The target was a transcription elongation factor from Flavobacteriales, or possibly one domain of it: MKRAEILLKIIEEQKKVIESLQQSVNQYKTESDMDEESTHDPEDFSHQTEAKDMQLRFEKTIKTAEQNLRFLENEKERSHEKIENGCLIETDKNFLFVGISVPIFKIEDKEVISFSEEAPVFENIRGKKVGEQVKIRDVSFVIQSFS

The starting design was a 72-residue minibinder: QSDLEHYVNLRRRGKVRSFELFRDLSEEWLRKIPPEDISEEERREIEELIRDDREERGYEVVERHLERLRRR

The predicted pose of the binder on its target:
């Protein structure tokens, strides 16, 4: 229902993150391979080295993002009756997903906010039940459901 | 110059958007930035935004700060 729809959107957002990182890696590879045109200029060499360093960082980040995608794919077959890793929480103002962080998006005019299990915001909601109020920074929400 | 500045430039151009990368680069940058280039208030603000897992808001603050440093 709402969990399945929202989880598919979170997966879509995670795939977009991976795609953007892969596109950037491809651009860095192209810049690294274009040595033939201007490789003896010190400024050009510095740019090639900088591009290679960022390529490696993006590749590491892609590996982590792919692990997170596998986590999300496994969550498609699960449901949660309490606040824990993989839980989707509906409040009066938004949806909260515990597990990974993706860019914010909207479902039914509510923002879907996602965060890792290690995020401090999770400690504010751990153990809460339906009907309880959660305060994150200076905004309060009322928990309506788990899934 | 820094890897965070490189990420911010790519993000501004719509080429990348990754909270994990932004967080890693921001933490590295905060460890390396000279204390005269960032106030304790600014450092705390960036750290809090990273802790909230909010890439969009953290990006806006970091971009503004980097623009300020460029004018020096």
């Amino acid at each position: 229902m709402k969990r399945a729809e929202i989880l598919l959107k979170i997966i879509e957002e995670q795939k977009k993150v991976i795609e953007s990182l892969q596109q950037s890696v491809n651009q860095y590879k192209t810049e690294s391979d274009m040595d033939e045109e201007s490789t003896h200029d010190p400024e050009d060499f510095s740019h090639q080295t900088e591009a290679k360093d960022m390529q490696l960082r993006f590749e590491k980040t892609i590996k982590t993002a792919e692990q997170n995608l596998r986590f999300l794919e496994n969550e498609k077959e699960r449901s949660h009756e309490k606040i824990e890793n993989g839980c989707l929480i509906e409040t009066d103002k938004n949806f909260l997903f515990v597990g990974i962080s993706v860019p914010i998006f909207k479902i039914e005019d509510k923002e879907v906010i996602s965060f890792s299990e290690e995020a401090p915001v999770f400690e504010n909601i751990r153990g809460k039940k339906v009907g309880e109020q959660v305060k994150i920074r200076d905004v309060s929400f009322v928990i309506q459901s788990f899934s | 110059q820094s890897d965070l500045e490189h990420y911010v430039n790519l993000r501004r151009r719509g080429k990348v958007r990754s909270f994990e990368l932004f967080r890693d680069l921001s933490e590295e940058w905060l460890r390396k930035i000279p204390p005269e280039d960032i106030s304790e208030e600014e450092r705390r603000e960036i750290e809090e935004l990273i802790r909230d897992d909010r890439e969009e808001r953290g990006y806006e603050v970091v971009e503004r700060h980097l623009e300020r440093l460029r004018r020096r």

The site had two parts. A helical face of the target, carrying Tyr28, Met54, Arg57 and Phe58, met the binder's first two helices. A second patch, including target Ser101, Pro103, Phe115, Pro120 and Arg137, met binder Arg17, Phe19 and the residues around the end of the third helix.

All structures and all effects on binding were computed, not measured. Each design was made from the current lead, initially the starting sequence, and compared with it.

Lysine in place of Phe19 was predicted to weaken binding. The phenylalanine, at the start of the binder's second helix, had rested against target Ser101, whereas the variant could not be placed reliably on the target. A flexible, charged chain was probably a poor substitute for a broad ring.

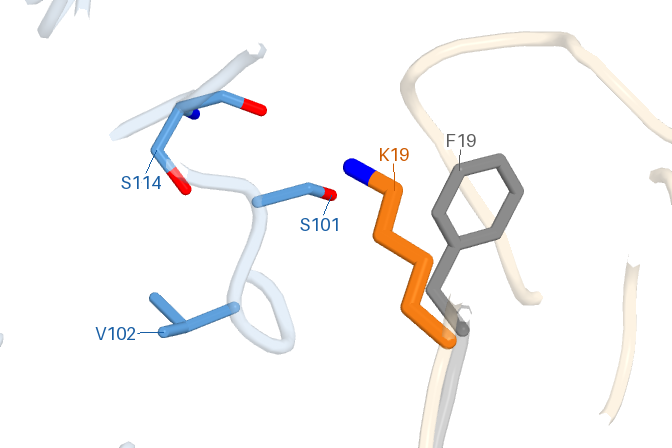
Lysine (orange) in place of binder Phe19 (gray), overlaid on the earlier pose, with target Ser101, Val102 and Ser114 (blue). The close-ups each come from a single predicted structure, whose polar contacts are dashed; the text goes by what most predictions agree on, which may be fewer bonds.

Threonine in place of Lys15 was predicted to destabilize the complex. This binder loop residue had hydrogen-bonded to target Ser24 through its backbone, and the edit left the binding mode uncertain. Threonine offers the same backbone groups, so its branched side chain may instead have altered the loop's preferred shape.

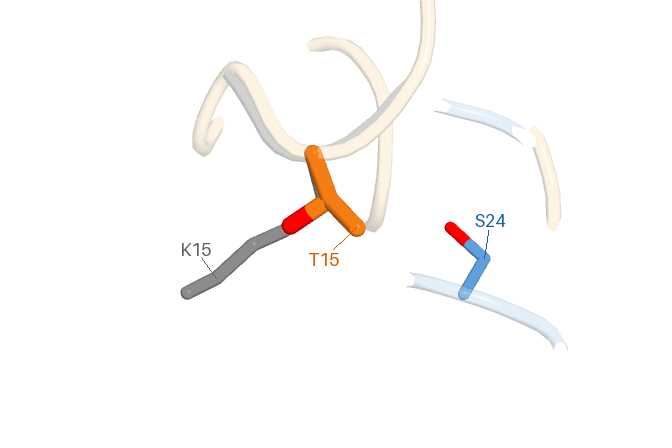
Threonine in place of binder Lys15, overlaid on the earlier pose beside target Ser24.

With isoleucine in place of Leu25, predicted binding diminished. The leucine, in the binder's second helix, had lain against target Arg57, and no dependable arrangement emerged for the variant. The two side chains are hydrophobic isomers, which points to shape as the cause.

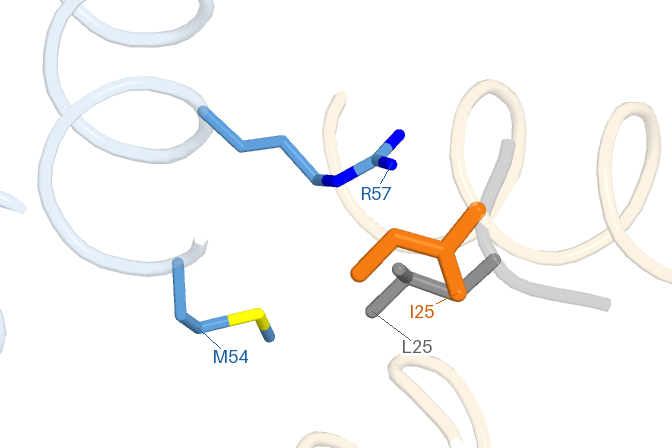
Isoleucine in place of binder Leu25, with target Met54 and Arg57.

Valine in place of Arg17 was predicted to weaken binding. From a binder loop, the arginine had leaned on target Pro103. Valine may have been too short to do likewise, though its complex was too uncertain to show this.

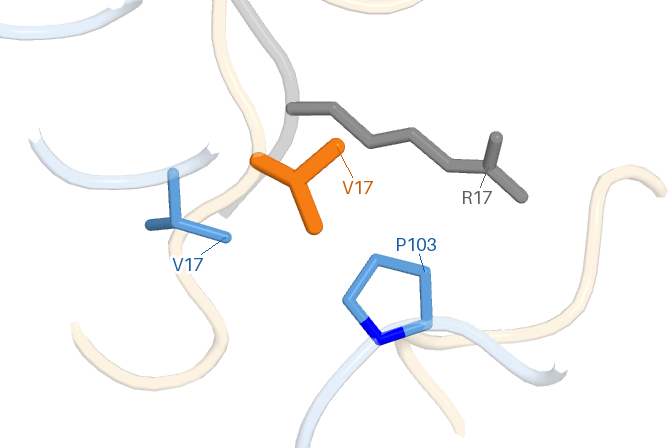
Valine in place of binder Arg17, overlaid on the earlier pose near target Val17 and Pro103.

Methionine in place of Arg17 was also predicted to diminish binding, again without a trustworthy pose. Since methionine is long and flexible, reach toward target Pro103 seemed insufficient by itself. Both replacements lacked arginine's charged, hydrogen-bonding tip, which may have mattered.

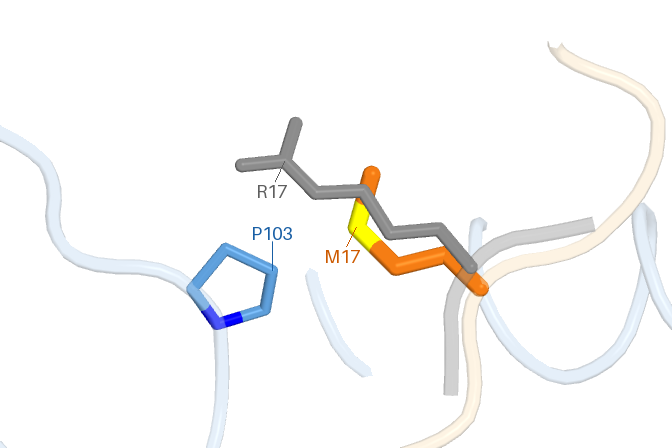
Methionine in place of binder Arg17, beside target Pro103.

Leucine in place of Val16, together with serine in place of Glu28, was predicted to destabilize the complex. The binder's loop valine had touched target Phe58, and its second-helix glutamate had formed a salt bridge with target Arg57. Extra bulk or lost charge could have been responsible, but the pose was unresolved and neither edit was tested alone.

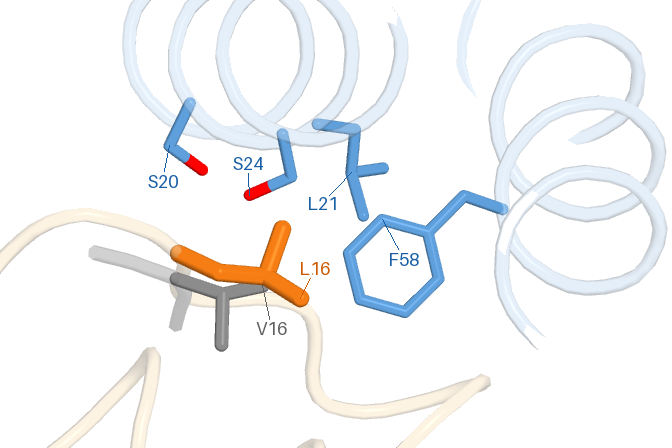
Leucine in place of binder Val16, overlaid on the earlier pose with target Ser20, Leu21, Ser24 and Phe58.

Glutamate in place of Gln1 left predicted binding about the same and was not kept. The binder's first residue had only grazed target Glu50, and the glutamate made no persistent contact. There was apparently little to lose at this tip of the chain.

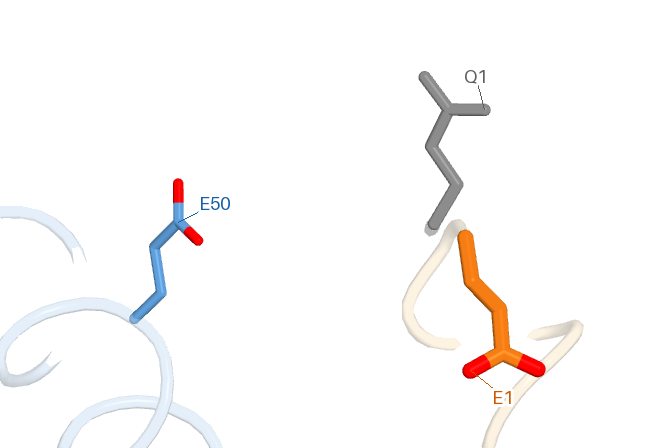
Glutamate in place of binder Gln1, near target Glu50.

Isoleucine in place of Tyr7 was predicted to weaken binding greatly. The tyrosine, in the binder's first helix, had no consistent contact with the target, and the variant gave no reliable complex. The contacts did not explain the loss, though the ring may have supported the binder's own fold.

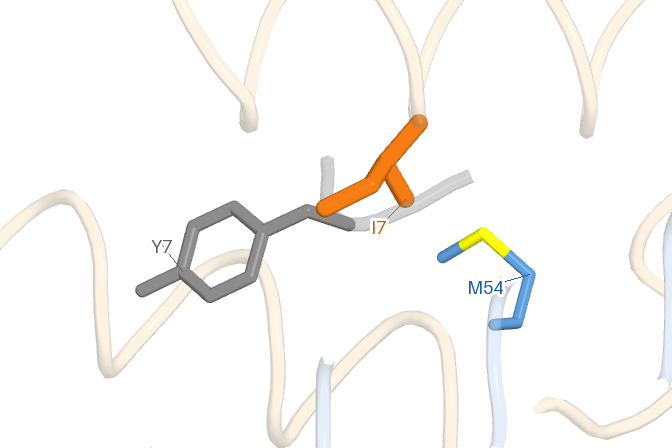
Isoleucine in place of binder Tyr7, with target Met54.

Proline in place of Asp3 was predicted to strengthen binding greatly, and this design became the current lead. Proline gave up a salt bridge to target Arg57 but still nestled against that residue and target Met54. Binder Gln1 and His6 gained hydrogen bonds to target Glu50, and binder Leu21 reached target Thr61. Meanwhile, binder His6 lost its packing against target Tyr28, and binder Asp53 its bond to the backbone of target Ser116. Proline often suits a helix's first turn, and it may have stiffened the start of the binder's first helix while presenting a nonpolar surface.

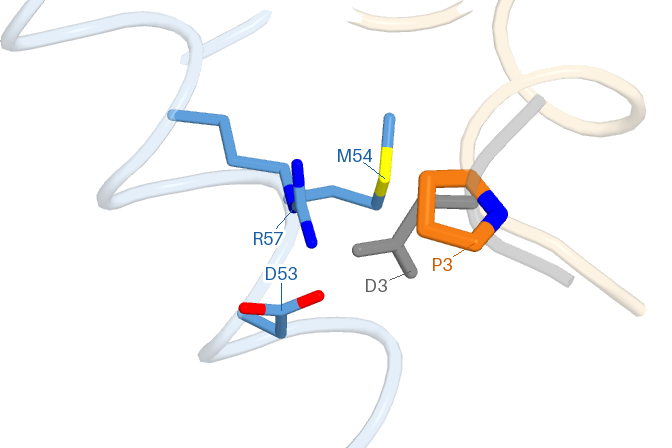
Proline in place of binder Asp3, with target Asp53, Met54 and Arg57.

Aspartate in place of Glu28 and aspartate in place of Arg54 were together predicted to boost binding, and both joined Pro3 in the current lead. The shorter acid at binder position 28 kept the salt bridge to target Arg57. In the loop after the third helix, binder Arg54 had touched target Ile104 but held its positive charge near target Arg137, with which aspartate now formed a salt bridge. Binder Asp52 and Asp53 also gained hydrogen bonds, although binder Lys32 came close to the like charge of target Arg57. Turning repulsion into attraction was a plausible source of the gain, but neither edit was isolated.

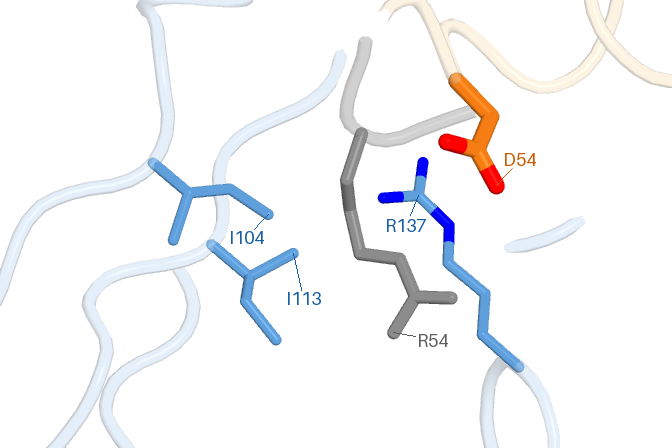
Aspartate in place of binder Arg54, with target Ile104, Ile113 and Arg137.

Glutamate in place of Asp52 was predicted to destabilize the complex severely. At the end of the binder's third helix, the aspartate had pressed against target Val121 and bonded to its backbone, while holding target Arg137 through a salt bridge and a backbone hydrogen bond. Glutamate merely brushed target Pro120 and Val121, and binder Asp53 and Glu56 lost contacts too. With the charge unchanged, the extra methylene probably spoiled a close geometric fit.

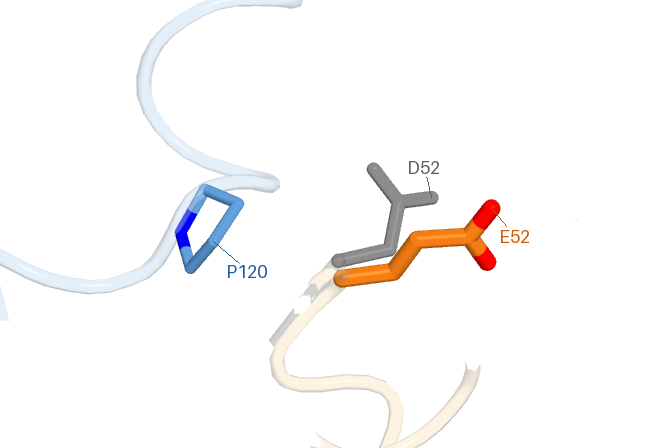
Glutamate in place of binder Asp52, near target Pro120, with the old binder overlaid on the new pose.

With threonine in place of Lys15 and phenylalanine in place of Arg51, predicted binding weakened sharply. Binder position 15 only skimmed the target before and after, while in the third helix the new ring kept little of the arginine's contact with target Pro120. The binder shifted, losing contacts with target Tyr28, Glu50 and Asn68. The threonine had been unfavorable alone in the starting design, so the phenylalanine's share was unclear.

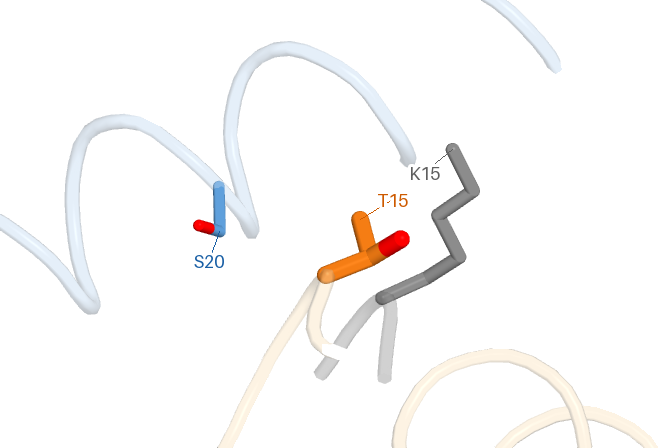
Threonine in place of binder Lys15, beside target Ser20.

Lysine in place of Leu25 was predicted to diminish binding greatly. The leucine had sat against target Arg57, so a positive charge here was likely to be repelled. This remained an inference, because the variant had no well-defined placement.

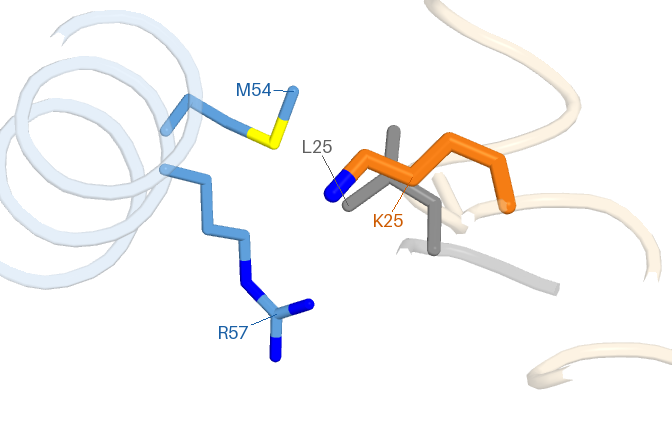
Lysine in place of binder Leu25, with target Met54 and Arg57.

Isoleucine in place of Asp52 strongly destabilized the modelled complex. Its nonpolar side chain could reproduce neither the salt bridge to target Arg137 nor the bond to the backbone of target Val121, a residue it scarcely reached. The binder moved, and its Asp53 lost its hydrogen bonds to target Ser116. Taken with the glutamate result, this suggested that both the acid group and its short reach mattered.

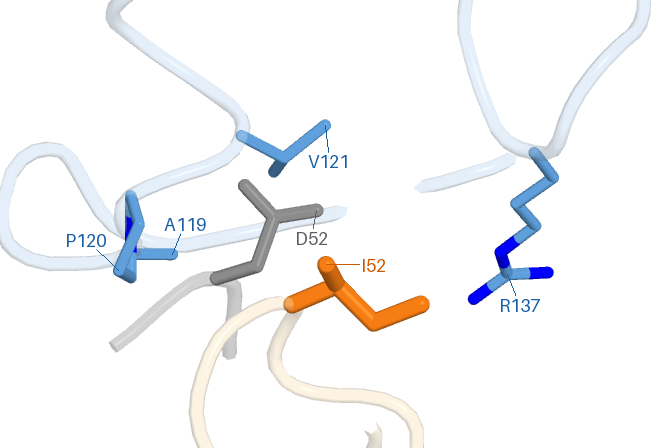
Isoleucine in place of binder Asp52, with target Ala119, Pro120, Val121 and Arg137.

Glutamate in place of His6 was predicted to weaken binding. The histidine, in the binder's first helix, had rested on target Met54. Glutamate kept that contact, added target Tyr28 and Phe58, and hydrogen-bonded to target Ser24. The pose shifted, however, and while binder Arg17 gained hydrogen bonds, binder Gln1, Pro3 and Leu10 lost contacts with target Glu50, Arg57 and Tyr28, respectively. The new contacts apparently did not repay those losses.

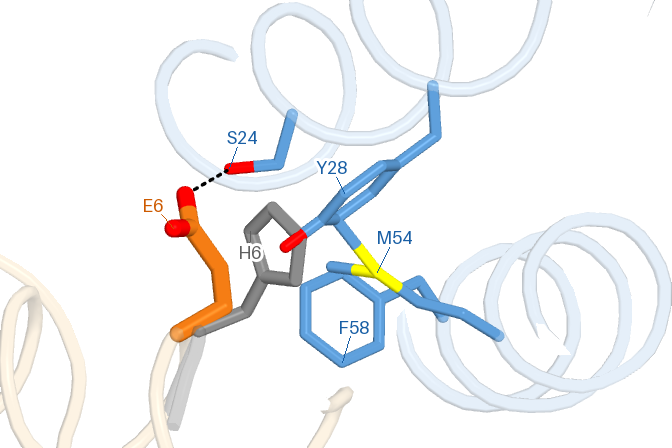
Glutamate in place of binder His6, with target Ser24, Tyr28, Met54 and Phe58 and the old binder overlaid on the new pose.

Valine in place of His6, combined with threonine in place of Asp52, was predicted to diminish binding steeply. Valine lay against target Met54 and Phe58, but threonine only glanced off target Pro120, leaving behind the aspartate's bonds to target Val121 and Arg137. The binder shifted and lost the same first-helix contacts as in the previous design, despite new hydrogen bonds from its Gln1 and Arg17. The result fitted the sensitivity of Asp52, although the two effects could not be separated.

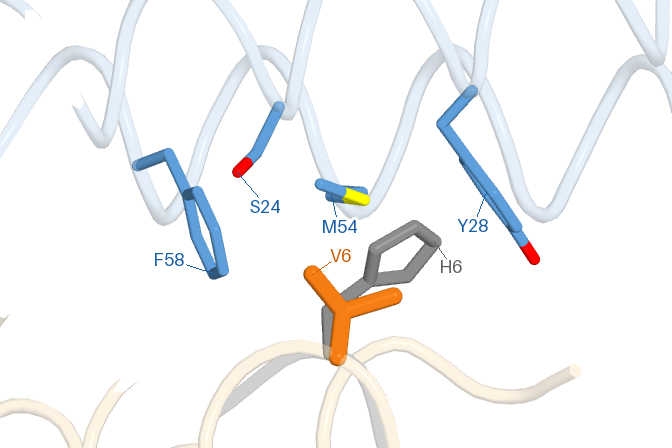
Valine in place of binder His6, with target Ser24, Tyr28, Met54 and Phe58 and the old binder overlaid on the new pose.

Valine in place of Leu25 was predicted to stabilize the complex and was carried into the current lead. Valine itself hardly met target Arg57, but binder Leu21 now settled against that arginine, and binder His6 regained packing and a hydrogen bond with target Tyr28. A smaller, uncharged side chain may have let its neighbors seat better than isoleucine or lysine would, though isoleucine had been tested in an earlier background.

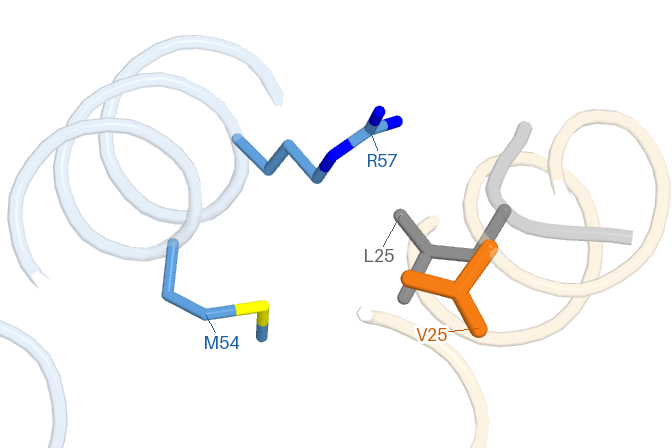
Valine in place of binder Leu25, with target Met54 and Arg57.

With glutamate in place of Leu10, binding was predicted to weaken. From the binder's first helix, the leucine had contacted both target Tyr28 and Phe58, whereas glutamate offered only a hydrogen bond to the tyrosine. Binder Val16 picked up target Phe58, but binder Pro3, His6 and Asp28 each lost some packing. The aromatic pair seemed to prefer a hydrophobic partner.

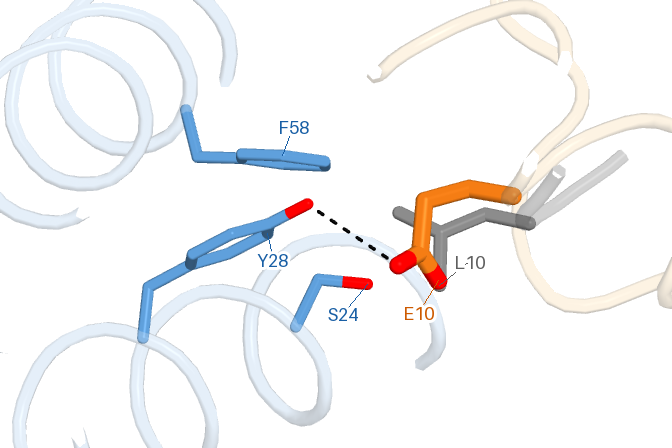
Glutamate in place of binder Leu10, with target Ser24, Tyr28 and Phe58.

Glutamate in place of Asp54 was predicted to diminish binding. It retained the packing and salt bridge with target Arg137, and binder Ser18 gained contact with target Leu21. However, binder Asp52 lost its hold on target Val121 and its backbone hydrogen bond to target Arg137. The longer acid probably kept its own pairing at its neighbor's expense.

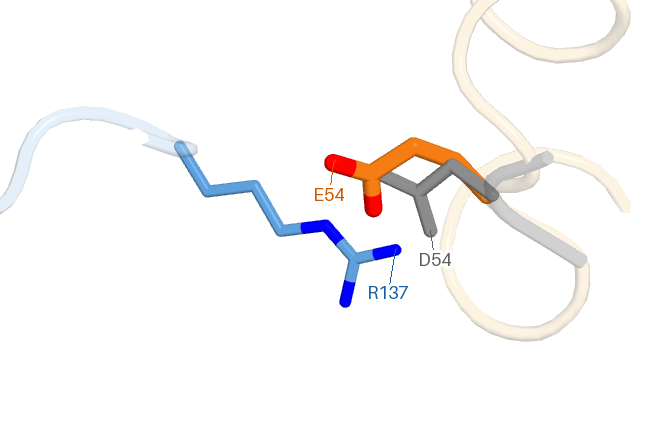
Glutamate in place of binder Asp54, beside target Arg137.

The best design overall carried proline in place of Asp3, valine in place of Leu25, and aspartate in place of both Glu28 and Arg54. Its interface was modelled with confidence, and it was predicted to bind far more strongly than the start.

Its sequence was: QSPLEHYVNLRRRGKVRSFELFRDVSEDWLRKIPPEDISEEERREIEELIRDDDEERGYEVVERHLERLRRR

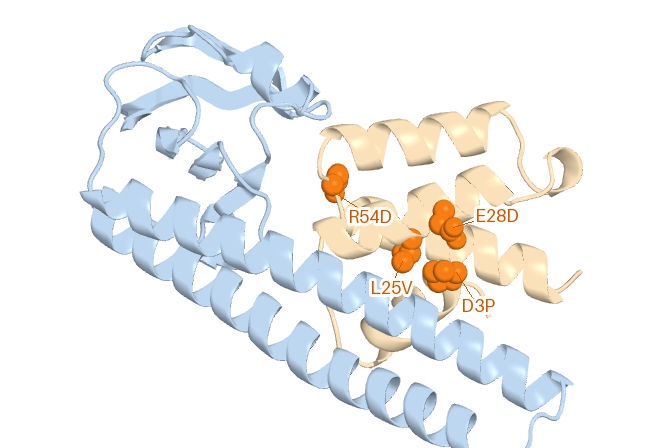
The whole final complex, with the target pale blue, the binder pale orange and the side chains that differ from the start as orange spheres.

On the target's helical face, the predictions favored nonpolar packing bordered by polar groups: binder Pro3 and His6 against target Met54, binder Leu10 against target Tyr28 and Phe58, and binder Leu21 against target Arg57, Phe58 and Thr61. Around target Arg57, they favored acids at binder positions 24 and 28 and a small hydrophobic residue at 25. At the second patch, they favored short acids, with binder Asp52 engaging target Val121 and Arg137, binder Asp53 bonding to target Ser116, and binder Asp54 pairing with target Arg137. Binder Tyr7, Lys15, Arg17 and Phe19 were each preferred to the replacements tried. The predictions argued against positive charge beside either target arginine, against glutamate at binder positions 6 and 10, against lengthening Asp54, and especially against replacing Asp52.